# Fitting a nanobody to a bacterial DUF86 protein

How can a binder cover greasy helical surface when charged side chains lie all around it? Burying hydrocarbon is favourable, but stripping water from a charge is costly unless a partner replaces it. That is the problem at this site on a bacterial DUF86 domain-containing protein.

Target: MKPRDLASLVDIIEAARLARSFLAGIAKNNFDSNLMVQSAVIRQIEVMGEATKRLSEEFRNDHPHVPWRKIAGMRDILIHAYDHVDPDEVWNVVTGAMPGLLEQLELLLKSQRLDG

Starting nanobody: QLQLVESGGGLVQAGGSLRLSCTASGSTDKMGWFRQGPGKEREFVAVIKEFVGSTYYVDSVKGRFTISRDNAKNTLYLQMNSLKSEDTAVYYCAASEYPLRRSYDYWGKGTRVTVSS

Predicted structure:
Amino acid sequence: MKPRDLASLVDIIEAARLARSFLAGIAKNNFDSNLMVQSAVIRQIEVMGEATKRLSEEFRNDHPHVPWRKIAGMRDILIHAYDHVDPDEVWNVVTGAMPGLLEQLELLLKSQRLDG
Amino acid sequence: QLQLVESGGGLVQAGGSLRLSCTASGSTDKMGWFRQGPGKEREFVAVIKEFVGSTYYVDSVKGRFTISRDNAKNTLYLQMNSLKSEDTAVYYCAASEYPLRRSYDYWGKGTRVTVSS
């Protein structure tokens, strides 16, 4: 595995962990009214997308079950269409999709370090 | 640009069933159905979101309509059972390419459903 791919994978994982930690103990209605928490979570999603764009095509093709394109595309939405970002969708990404994604990426990282 | 093409509309008796299809020309995340009845504004019917893995329906169709998706074919379906006259509308397919958006970026031209009593 290329050193850049390993570093980028770690960056994705750490950003996902931070996004989840920022919502720990936060109710949905609290999230809706808390622009600071929303911004903190959004920044971590942006970091995940940026790190995903740095992954080699070879690495992404070797792990096609991870939705790399969608993760990277979220960064593009945040940079180019921020005024159309829905806080409800941000909440759903972190609470609905991110736990399973994080578990999957952590297993991937473990397998890469053990093999190499 | 992403193209959405609906099919499957038609005339059906109340209590009957119909299945709508919508084929996308490329990858999508959020795909949904909207409808516009005579003299009404367009209303949300159902959505499927791939990244978060969830579906949502407007209350008036819950238990009667089922949204589903064949990712291999980039095709969205709406199975409509127990149809009522108030379901008469033009049905539009809508999609967003990526998560996080509150709006739908792409729309089909619609397919007409008429429910007769």
């Amino acid at each position: 595995m290329k050193p850049r791919d390993l570093a980028s994978l770690v960056d994705i994982i750490e950003a996902a962990r931070l996004a989840r930690s920022f919502l720990a103990g936060i109710a949905k209605n609290n999230f809706d009214s808390n622009l600071m928490v929303q911004s903190a979570v959004i920044r971590q999603i942006e970091v995940m997308g940026e790190a995903t764009k740095r992954l080699s095509e070879e690495f992404r093709n070797d792990h096609p079950h991870v939705p790399w394109r969608k993760i990277a595309g979220m960064r593009d939405i945040l940079i180019h269409a921020y005024d159309h970002v829905d806080p409800d969708e941000v909440w759903n990404v972190v609470t609905g999709a991110m736990p399973g994604l994080l578990e999957q990426l952590e297993l991937l990282l473990k397998s890469q370090r053990l093999d190499g | 640009q992403l193209q959405l093409v609906e099919s499957g509309g038609g005339l059906v008796q109340a209590g009957g069933s119909l299945r709508l299809s919508c084929t996308a020309s490329g990858s999508t995340d959020k795909m949904g159905w909207f409808r516009q009845g005579p003299g009404k504004e367009r209303e949300f019917v159902a959505v499927i979101k791939e990244f978060v893995g969830s579906t949502y329906y407007v209350d008036s169709v819950k238990g009667r309509f089922t949204i589903s998706r064949d990712n291999a074919k980039n095709t969205l379906y709406l199975q409509m059972n127990s149809l009522k006259s108030e379901d008469t509308a033009v049905y539009y397919c809508a999609a967003s390419e990526y998560p996080l958006r509150r709006s739908y970026d792409y729309w089909g031209k619609g397919t007409r459903v008429t429910v007769s009593s």

All structures are modelled, and binding effects are predicted by evaluating those interfaces, without measurement. Numbering is sequential along each chain and follows no antibody scheme. Residues belong to the binder unless marked as the target's.

## 1. Val52Thr and Leu100Tyr

Do these swaps, made in a starting design with no reliable pose, leave binding unchanged? No, predicted binding goes down. The variant also lacks a dependable pose, so contacts cannot explain why. The start remains the running best.

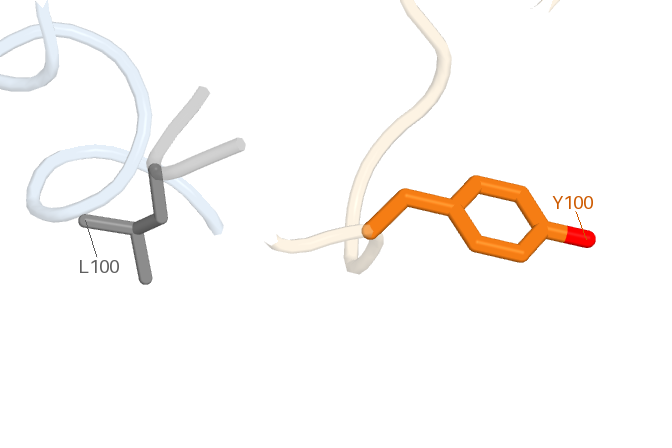
Leu100Tyr is overlaid, old side chain gray and new orange, with target residues, elsewhere blue, too distant to draw. Throughout, dashed lines are the polar contacts of just the one model drawn; the discussion ignores those that don't recur across predictions.

## 2. Arg101Gln

Arg101 has no assignable contacts. Does Arg101Gln favour binding or disfavour it? The prediction favours it, and the swap is kept. A credible pose appears, with Gln101 against target Ile77, where a neutral amide may be easier to accommodate at this stage.

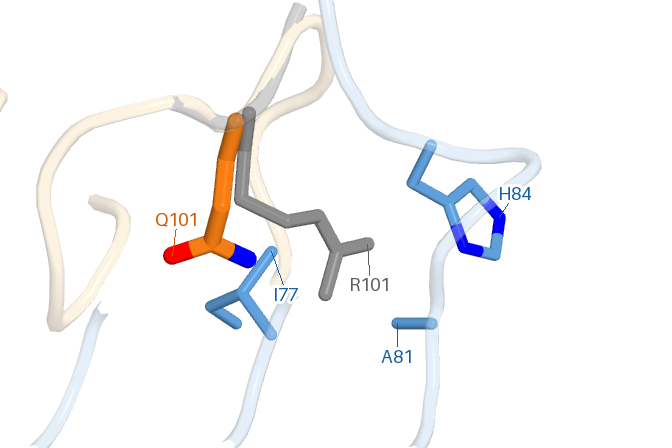
Arg101Gln with target Ile77, Ala81 and His84.

## 3. Ser103Thr

Ser103 grazes target His84. Will the target be bound less tightly after Ser103Thr? No, more tightly in the model, making this the running best. Thr103 has no steady partner, but Leu100 gains contact with target Glu89, suggesting an indirect effect on loop shape.

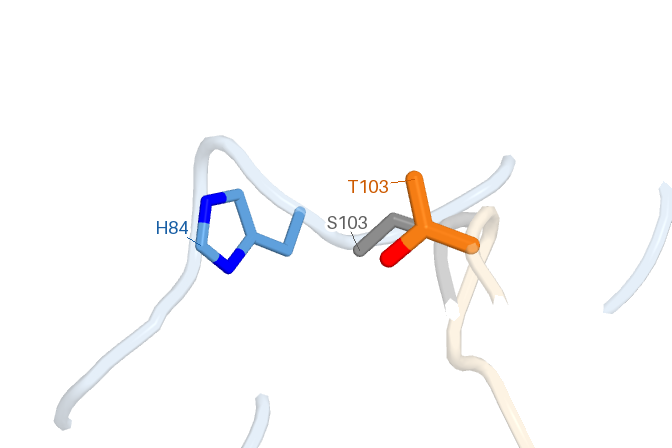
Ser103Thr with target His84.

## 4. Ser27Asp, Val52Ala and Leu100Tyr

Ser27 brushes target Arg69, Val52 meets target Asn92 and Val93, and Leu100 nestles among target Met74, Leu78, Glu89, Val90 and Val93. Do these swaps leave binding unchanged? No, predicted binding falls sharply. No reliable pose remains. Tyrosine's hydroxyl may suit that greasy patch poorly, though its effect is not isolated.

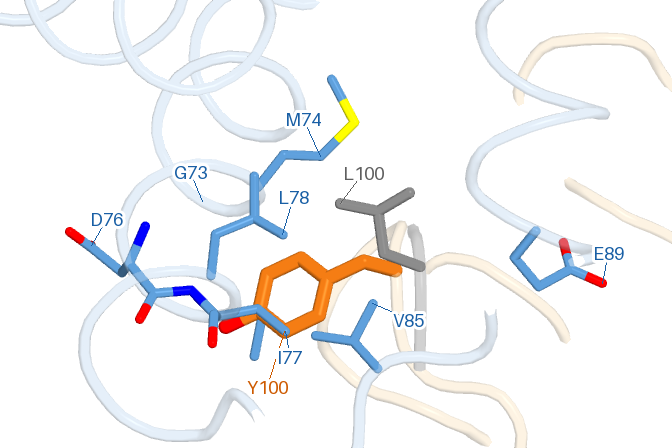
Leu100Tyr overlaid on the earlier pose, near target Met74, Leu78 and Glu89.

## 5. Phe51Tyr and Leu100Val

Phe51 lies against target Pro67, Lys70, Ile71, Met74, Val93 and Ala97, beside the patch Leu100 fills. Do these swaps favour binding or disfavour it? They strongly disfavour it in the model. The pose becomes uncertain, perhaps because tyrosine buries a hydroxyl, valine leaves a gap, or both.

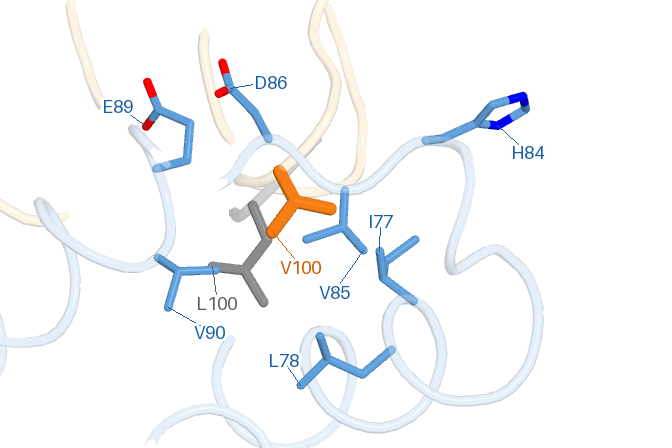
Leu100Val overlaid on the earlier pose, near target Leu78, Glu89 and Val90.

## 6. Leu100Phe

Besides its packing, Leu100 shares a backbone hydrogen bond with target Asp86. Will the target be bound less tightly after Leu100Phe? No, about equally tightly by prediction, so leucine stays. The ring additionally reaches target Ile45, Ile77 and Val85, and the backbone bond moves to target Glu89. Costs elsewhere may cancel the extra packing: Phe51 loses target Ile71, and Asp29 nears the like-charged target Glu89.

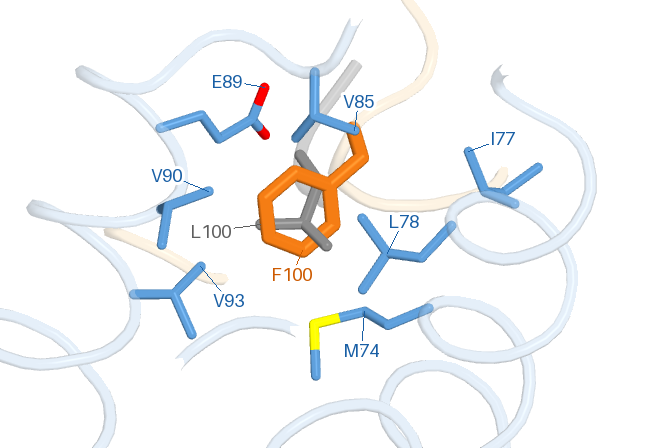
Leu100Phe with target Met74, Ile77, Val85 and Glu89.

## 7. Thr28Glu and Pro99Ile

Thr28 makes a backbone hydrogen bond to target Lys70, and Pro99 rests on target Lys70 and Met74. Do these swaps leave binding unchanged? No, computed binding goes down. Ile99 keeps proline's partners, but Glu28 has none that lasts. The missing bond or a looser loop could be responsible.

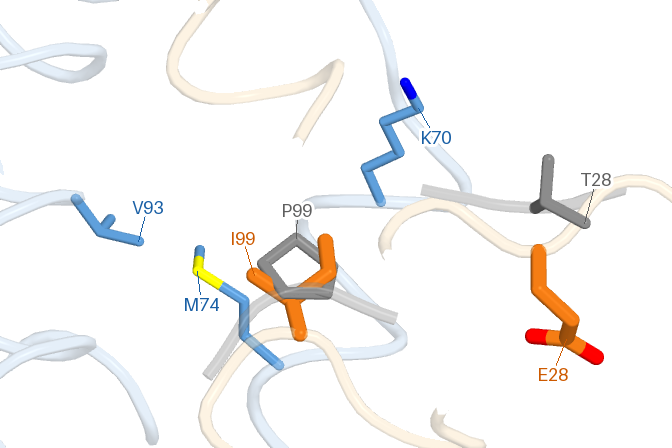
Pro99Ile and Thr28Glu with target Lys70, Met74 and Val93.

## 8. Lys49Tyr, Val52Arg and Tyr98Trp

Lys49 forms a salt bridge with target Glu89, Val52 touches target Asn92 and Val93, and Tyr98 lies along target Arg69, Gly73 and Ile77. Do these swaps favour binding or disfavour it? They are predicted to disfavour it greatly. No trustworthy pose emerges, plausibly because a charge pair disappears while all three side chains grow.

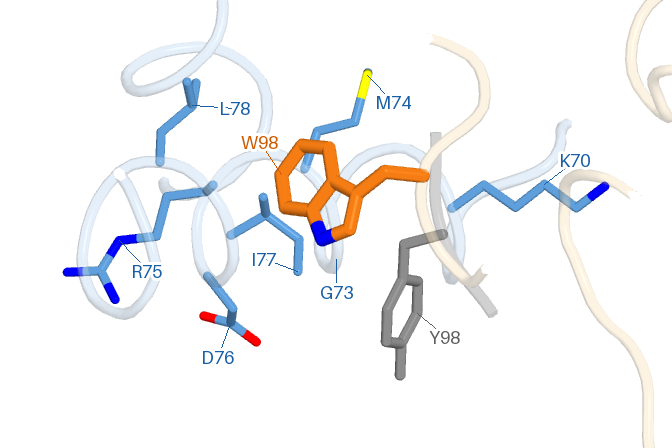
Tyr98Trp overlaid on the earlier pose, near target Gly73 and Ile77.

## 9. Arg102Leu

Arg102 hydrogen-bonds to the backbone of target Asp83, His84 and Val85 and leans on target Asp86. Will the target be bound less tightly after Arg102Leu? Yes, less tightly in the model. Leucine touches target His84 and Asp86 without those bonds, and Thr28 loses its bond to target Lys70. This target loop probably prefers a hydrogen-bond donor.

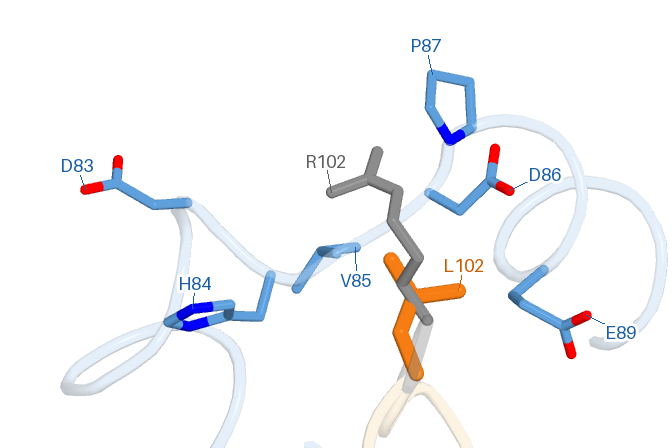
Arg102Leu with target Asp83, His84, Val85 and Asp86.

## 10. Lys49Arg and Val52Ser

Lys49 pairs with target Glu89, while Val52 rests on target Asn92 and Val93. Do these swaps leave binding unchanged? No, predicted binding goes up, and both are kept. Arg49 bridges target Asp86 and Glu89. Ser52 retains valine's contacts and, along with Ser54, gains a hydrogen bond to target Glu89. This richer polar network likely helps, though neither swap can take sole credit.

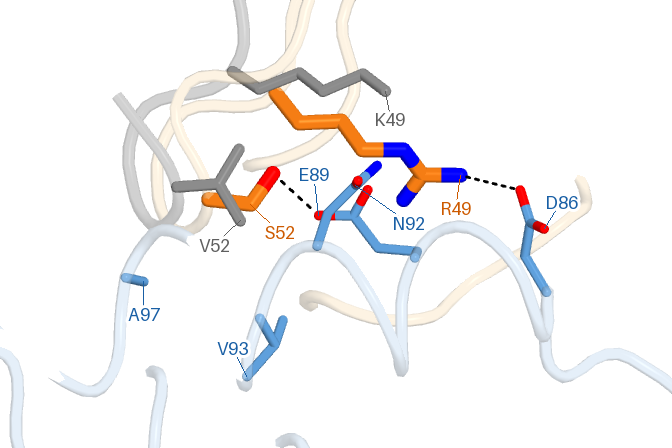
Val52Ser and Lys49Arg with target Asp86, Glu89 and Asn92.

## 11. Gln101Ser

Gln101 sits against target Ile77. Does Gln101Ser favour binding or disfavour it? It disfavours it, by prediction. Serine only skims target Ile77, His84 and Asp86, while Glu97 and Tyr98 lose their polar links to target Arg69. The shorter side chain may let the loop shift.

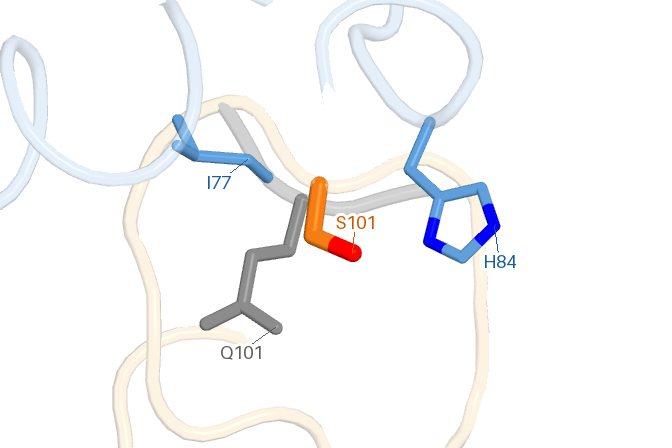
Gln101Ser with target Ile77 and His84.

## 12. Gln101Leu

Will the target be bound less tightly once leucine replaces the glutamine beside target Ile77? Yes, far less tightly in the prediction. There is no dependable pose to explain it, but the position may be too exposed for pure hydrocarbon.

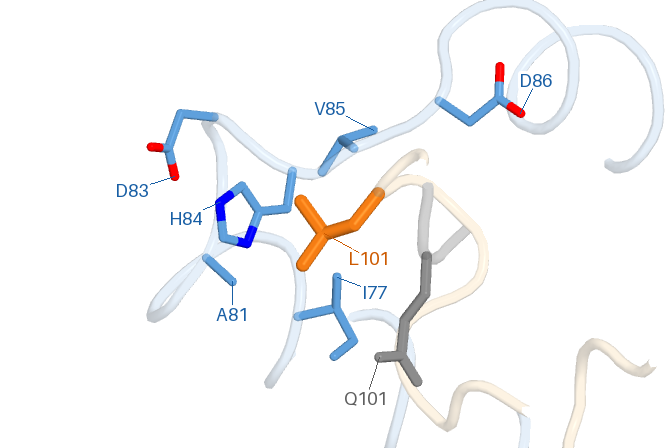
Gln101Leu overlaid on the earlier pose, near target Ile77, His84 and Asp86.

## 13. Glu50Asp, Thr55Ile and Gln101Ser

Glu50 pairs with target Lys70, Thr55 has no steady partner, and Gln101 touches target Ile77. Do these swaps leave binding unchanged? Yes, predicted binding is about unchanged, and the running best stands. Asp50 keeps the salt bridge, Ile55 stays unengaged, and both Ser101 and Tyr98 lose target Ile77. Since Gln101Ser alone hurts, the other swaps seem to compensate.

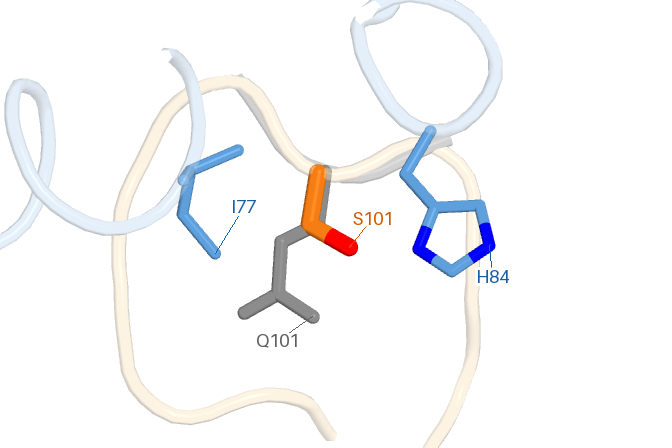
Gln101Ser with target Ile77 and His84.

## 14. Arg49Tyr, Gln101Ser and Thr103Arg

Arg49 bridges target Asp86 and Glu89, Gln101 meets target Ile77, and Thr103 now touches target His84. Do these swaps favour binding or disfavour it? They heavily disfavour it in the model. Arg103 gains a hydrogen bond to target His84, but Ser101 loses target Ile77, and Tyr49 merely rests on target Glu89. The vanished salt bridges probably contribute.

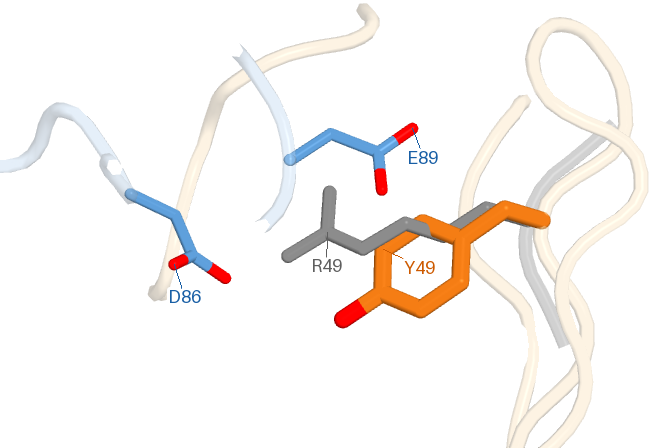
Arg49Tyr with target Asp86 and Glu89.

## 15. Lys30Ala, Glu50Asp and Thr55Ile

Glu50 pairs with target Lys70, whereas Lys30 and Thr55 lack lasting contacts. Will the target be bound less tightly after these swaps? No, more tightly by prediction, and all three join the running best. Asp50 keeps the pairing and the others remain unengaged, so contacts do not explain the gain. Removing a positive charge might ease the approach to target Lys70.

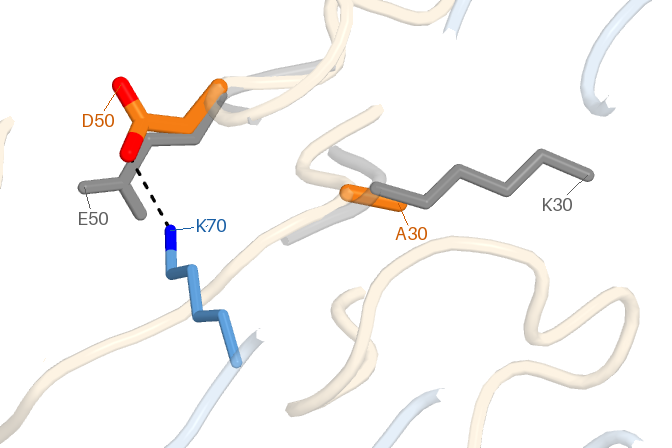
Glu50Asp and Lys30Ala with target Lys70.

## 16. Arg49Lys, Phe51Trp and Leu100Tyr

Arg49 pairs with target Glu89, while Phe51 and Leu100 share target Met74 and Val93. Do these swaps leave binding unchanged? No, computed binding drops steeply. Lys49 bridges target Asp86 instead, Trp51 adds target Leu101, and Tyr100 gains target Ile45 but loses target Leu78. Ser52 and Pro99 lose packing, suggesting that the larger rings displace their neighbours.

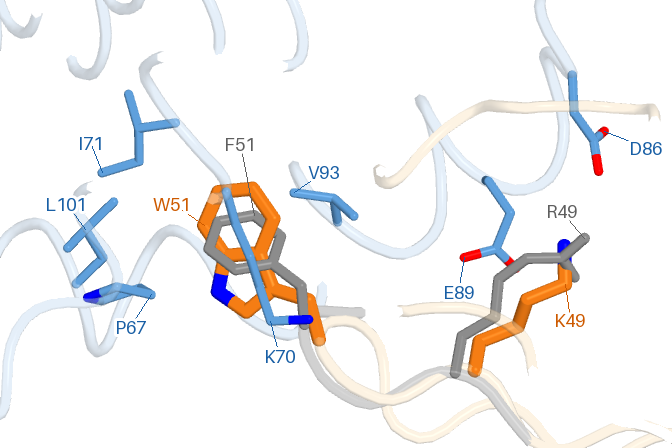
Phe51Trp and Arg49Lys with target Asp86, Glu89, Val93 and Leu101.

## 17. Asp50Thr

Asp50 forms a salt bridge with target Lys70. Does Asp50Thr favour binding or disfavour it? It is predicted to disfavour it strongly. This lone swap leaves no reliable pose, suggesting that the charge pair helps anchor the binder.

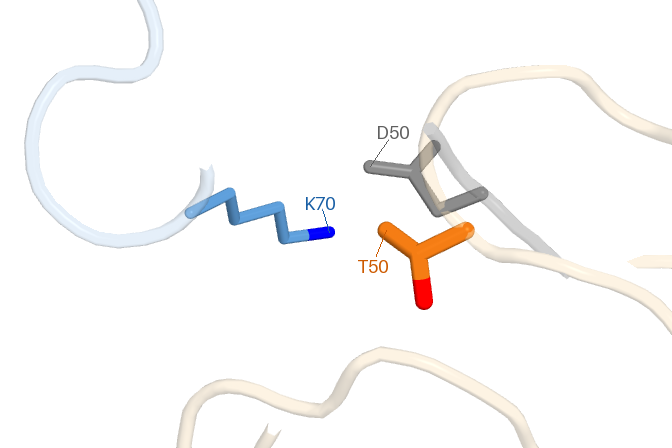
Asp50Thr overlaid on the earlier pose, near target Lys70.

## 18. Gln101Arg

Gln101 still touches target Ile77. Will the target be bound less tightly after restoring arginine? No, about equally tightly in the model, so glutamine stays. Arg101 keeps that contact, while Arg102 and Thr103 gain hydrogen bonds to target Asp83 and His84, respectively. Glutamine's earlier advantage apparently depends on the surrounding sequence.

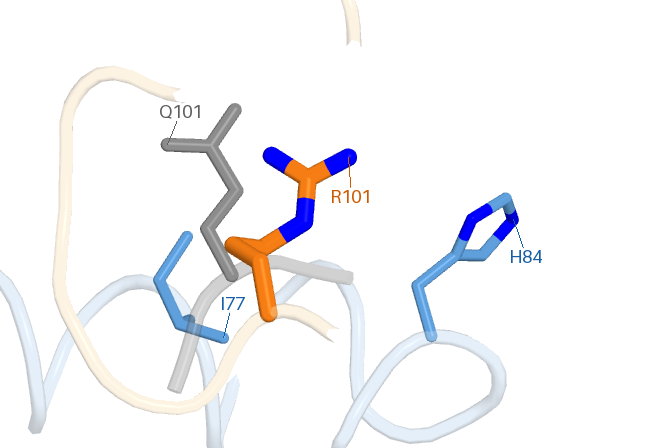
Gln101Arg with target Ile77 and His84.

## 19. Asp29Met, Phe51Ser and Pro99Gln

Asp29 pairs with target Lys70, Phe51 fills its greasy patch, and Pro99 meets target Lys70 and Met74. Do these swaps leave binding unchanged? No, predicted binding falls sharply. No convincing pose survives, probably because a salt bridge and hydrophobic packing are removed together.

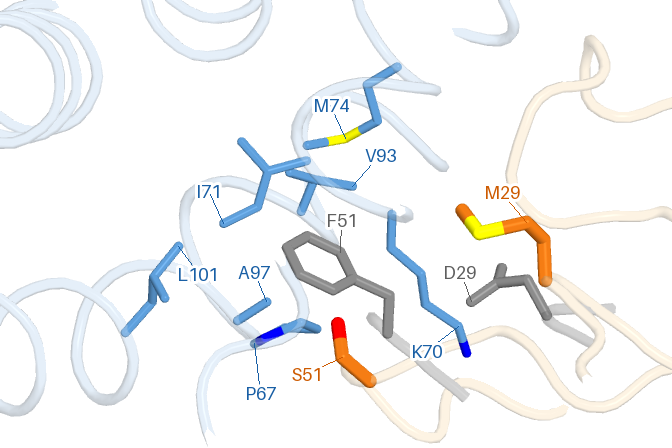
Phe51Ser and Asp29Met overlaid on the earlier pose, near target Lys70, Met74 and Val93.

## What does this target want from a binder?

The overall best is variant 15, predicted to bind far better than the start. It carries Lys30Ala, Lys49Arg, Glu50Asp, Val52Ser, Thr55Ile, Arg101Gln and Ser103Thr.

Final nanobody: QLQLVESGGGLVQAGGSLRLSCTASGSTDAMGWFRQGPGKEREFVAVIRDFSGSIYYVDSVKGRFTISRDNAKNTLYLQMNSLKSEDTAVYYCAASEYPLQRTYDYWGKGTRVTVSS

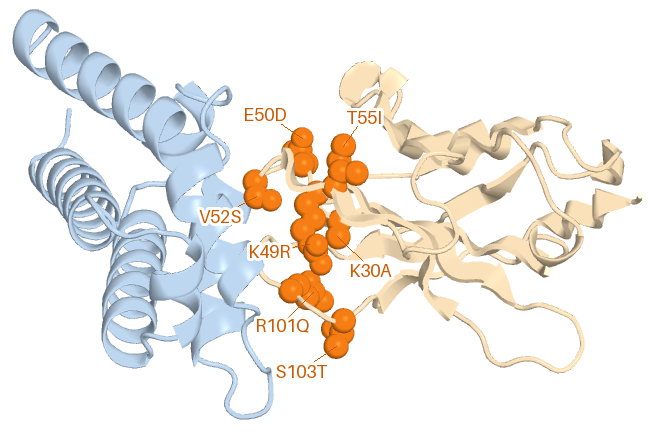
The final complex, with the target pale blue, the binder pale orange and changed side chains as orange spheres.

The predictions favour a hydrophobic centre, with Phe51 and Leu100 over target Met74 and Val93, flanked by Tyr98 and Pro99. Phenylalanine is tolerated at 100. Around that centre they favour matched charges: Asp29 and Asp50 for target Lys70, Glu97 for target Arg69, and Arg49 for target Glu89, supported by hydrogen bonds from Ser52, Ser54 and Tyr56. A long polar side chain suits position 101, and arginine suits 102.

They disfavour threonine in place of the acid at 50, leucine at 101 or 102, and serine alone at 101. Variants with tyrosine at 49 or 100, or any tested replacement of Phe51, also fare worse. Those swaps always come with others, so the case for avoiding them is less direct.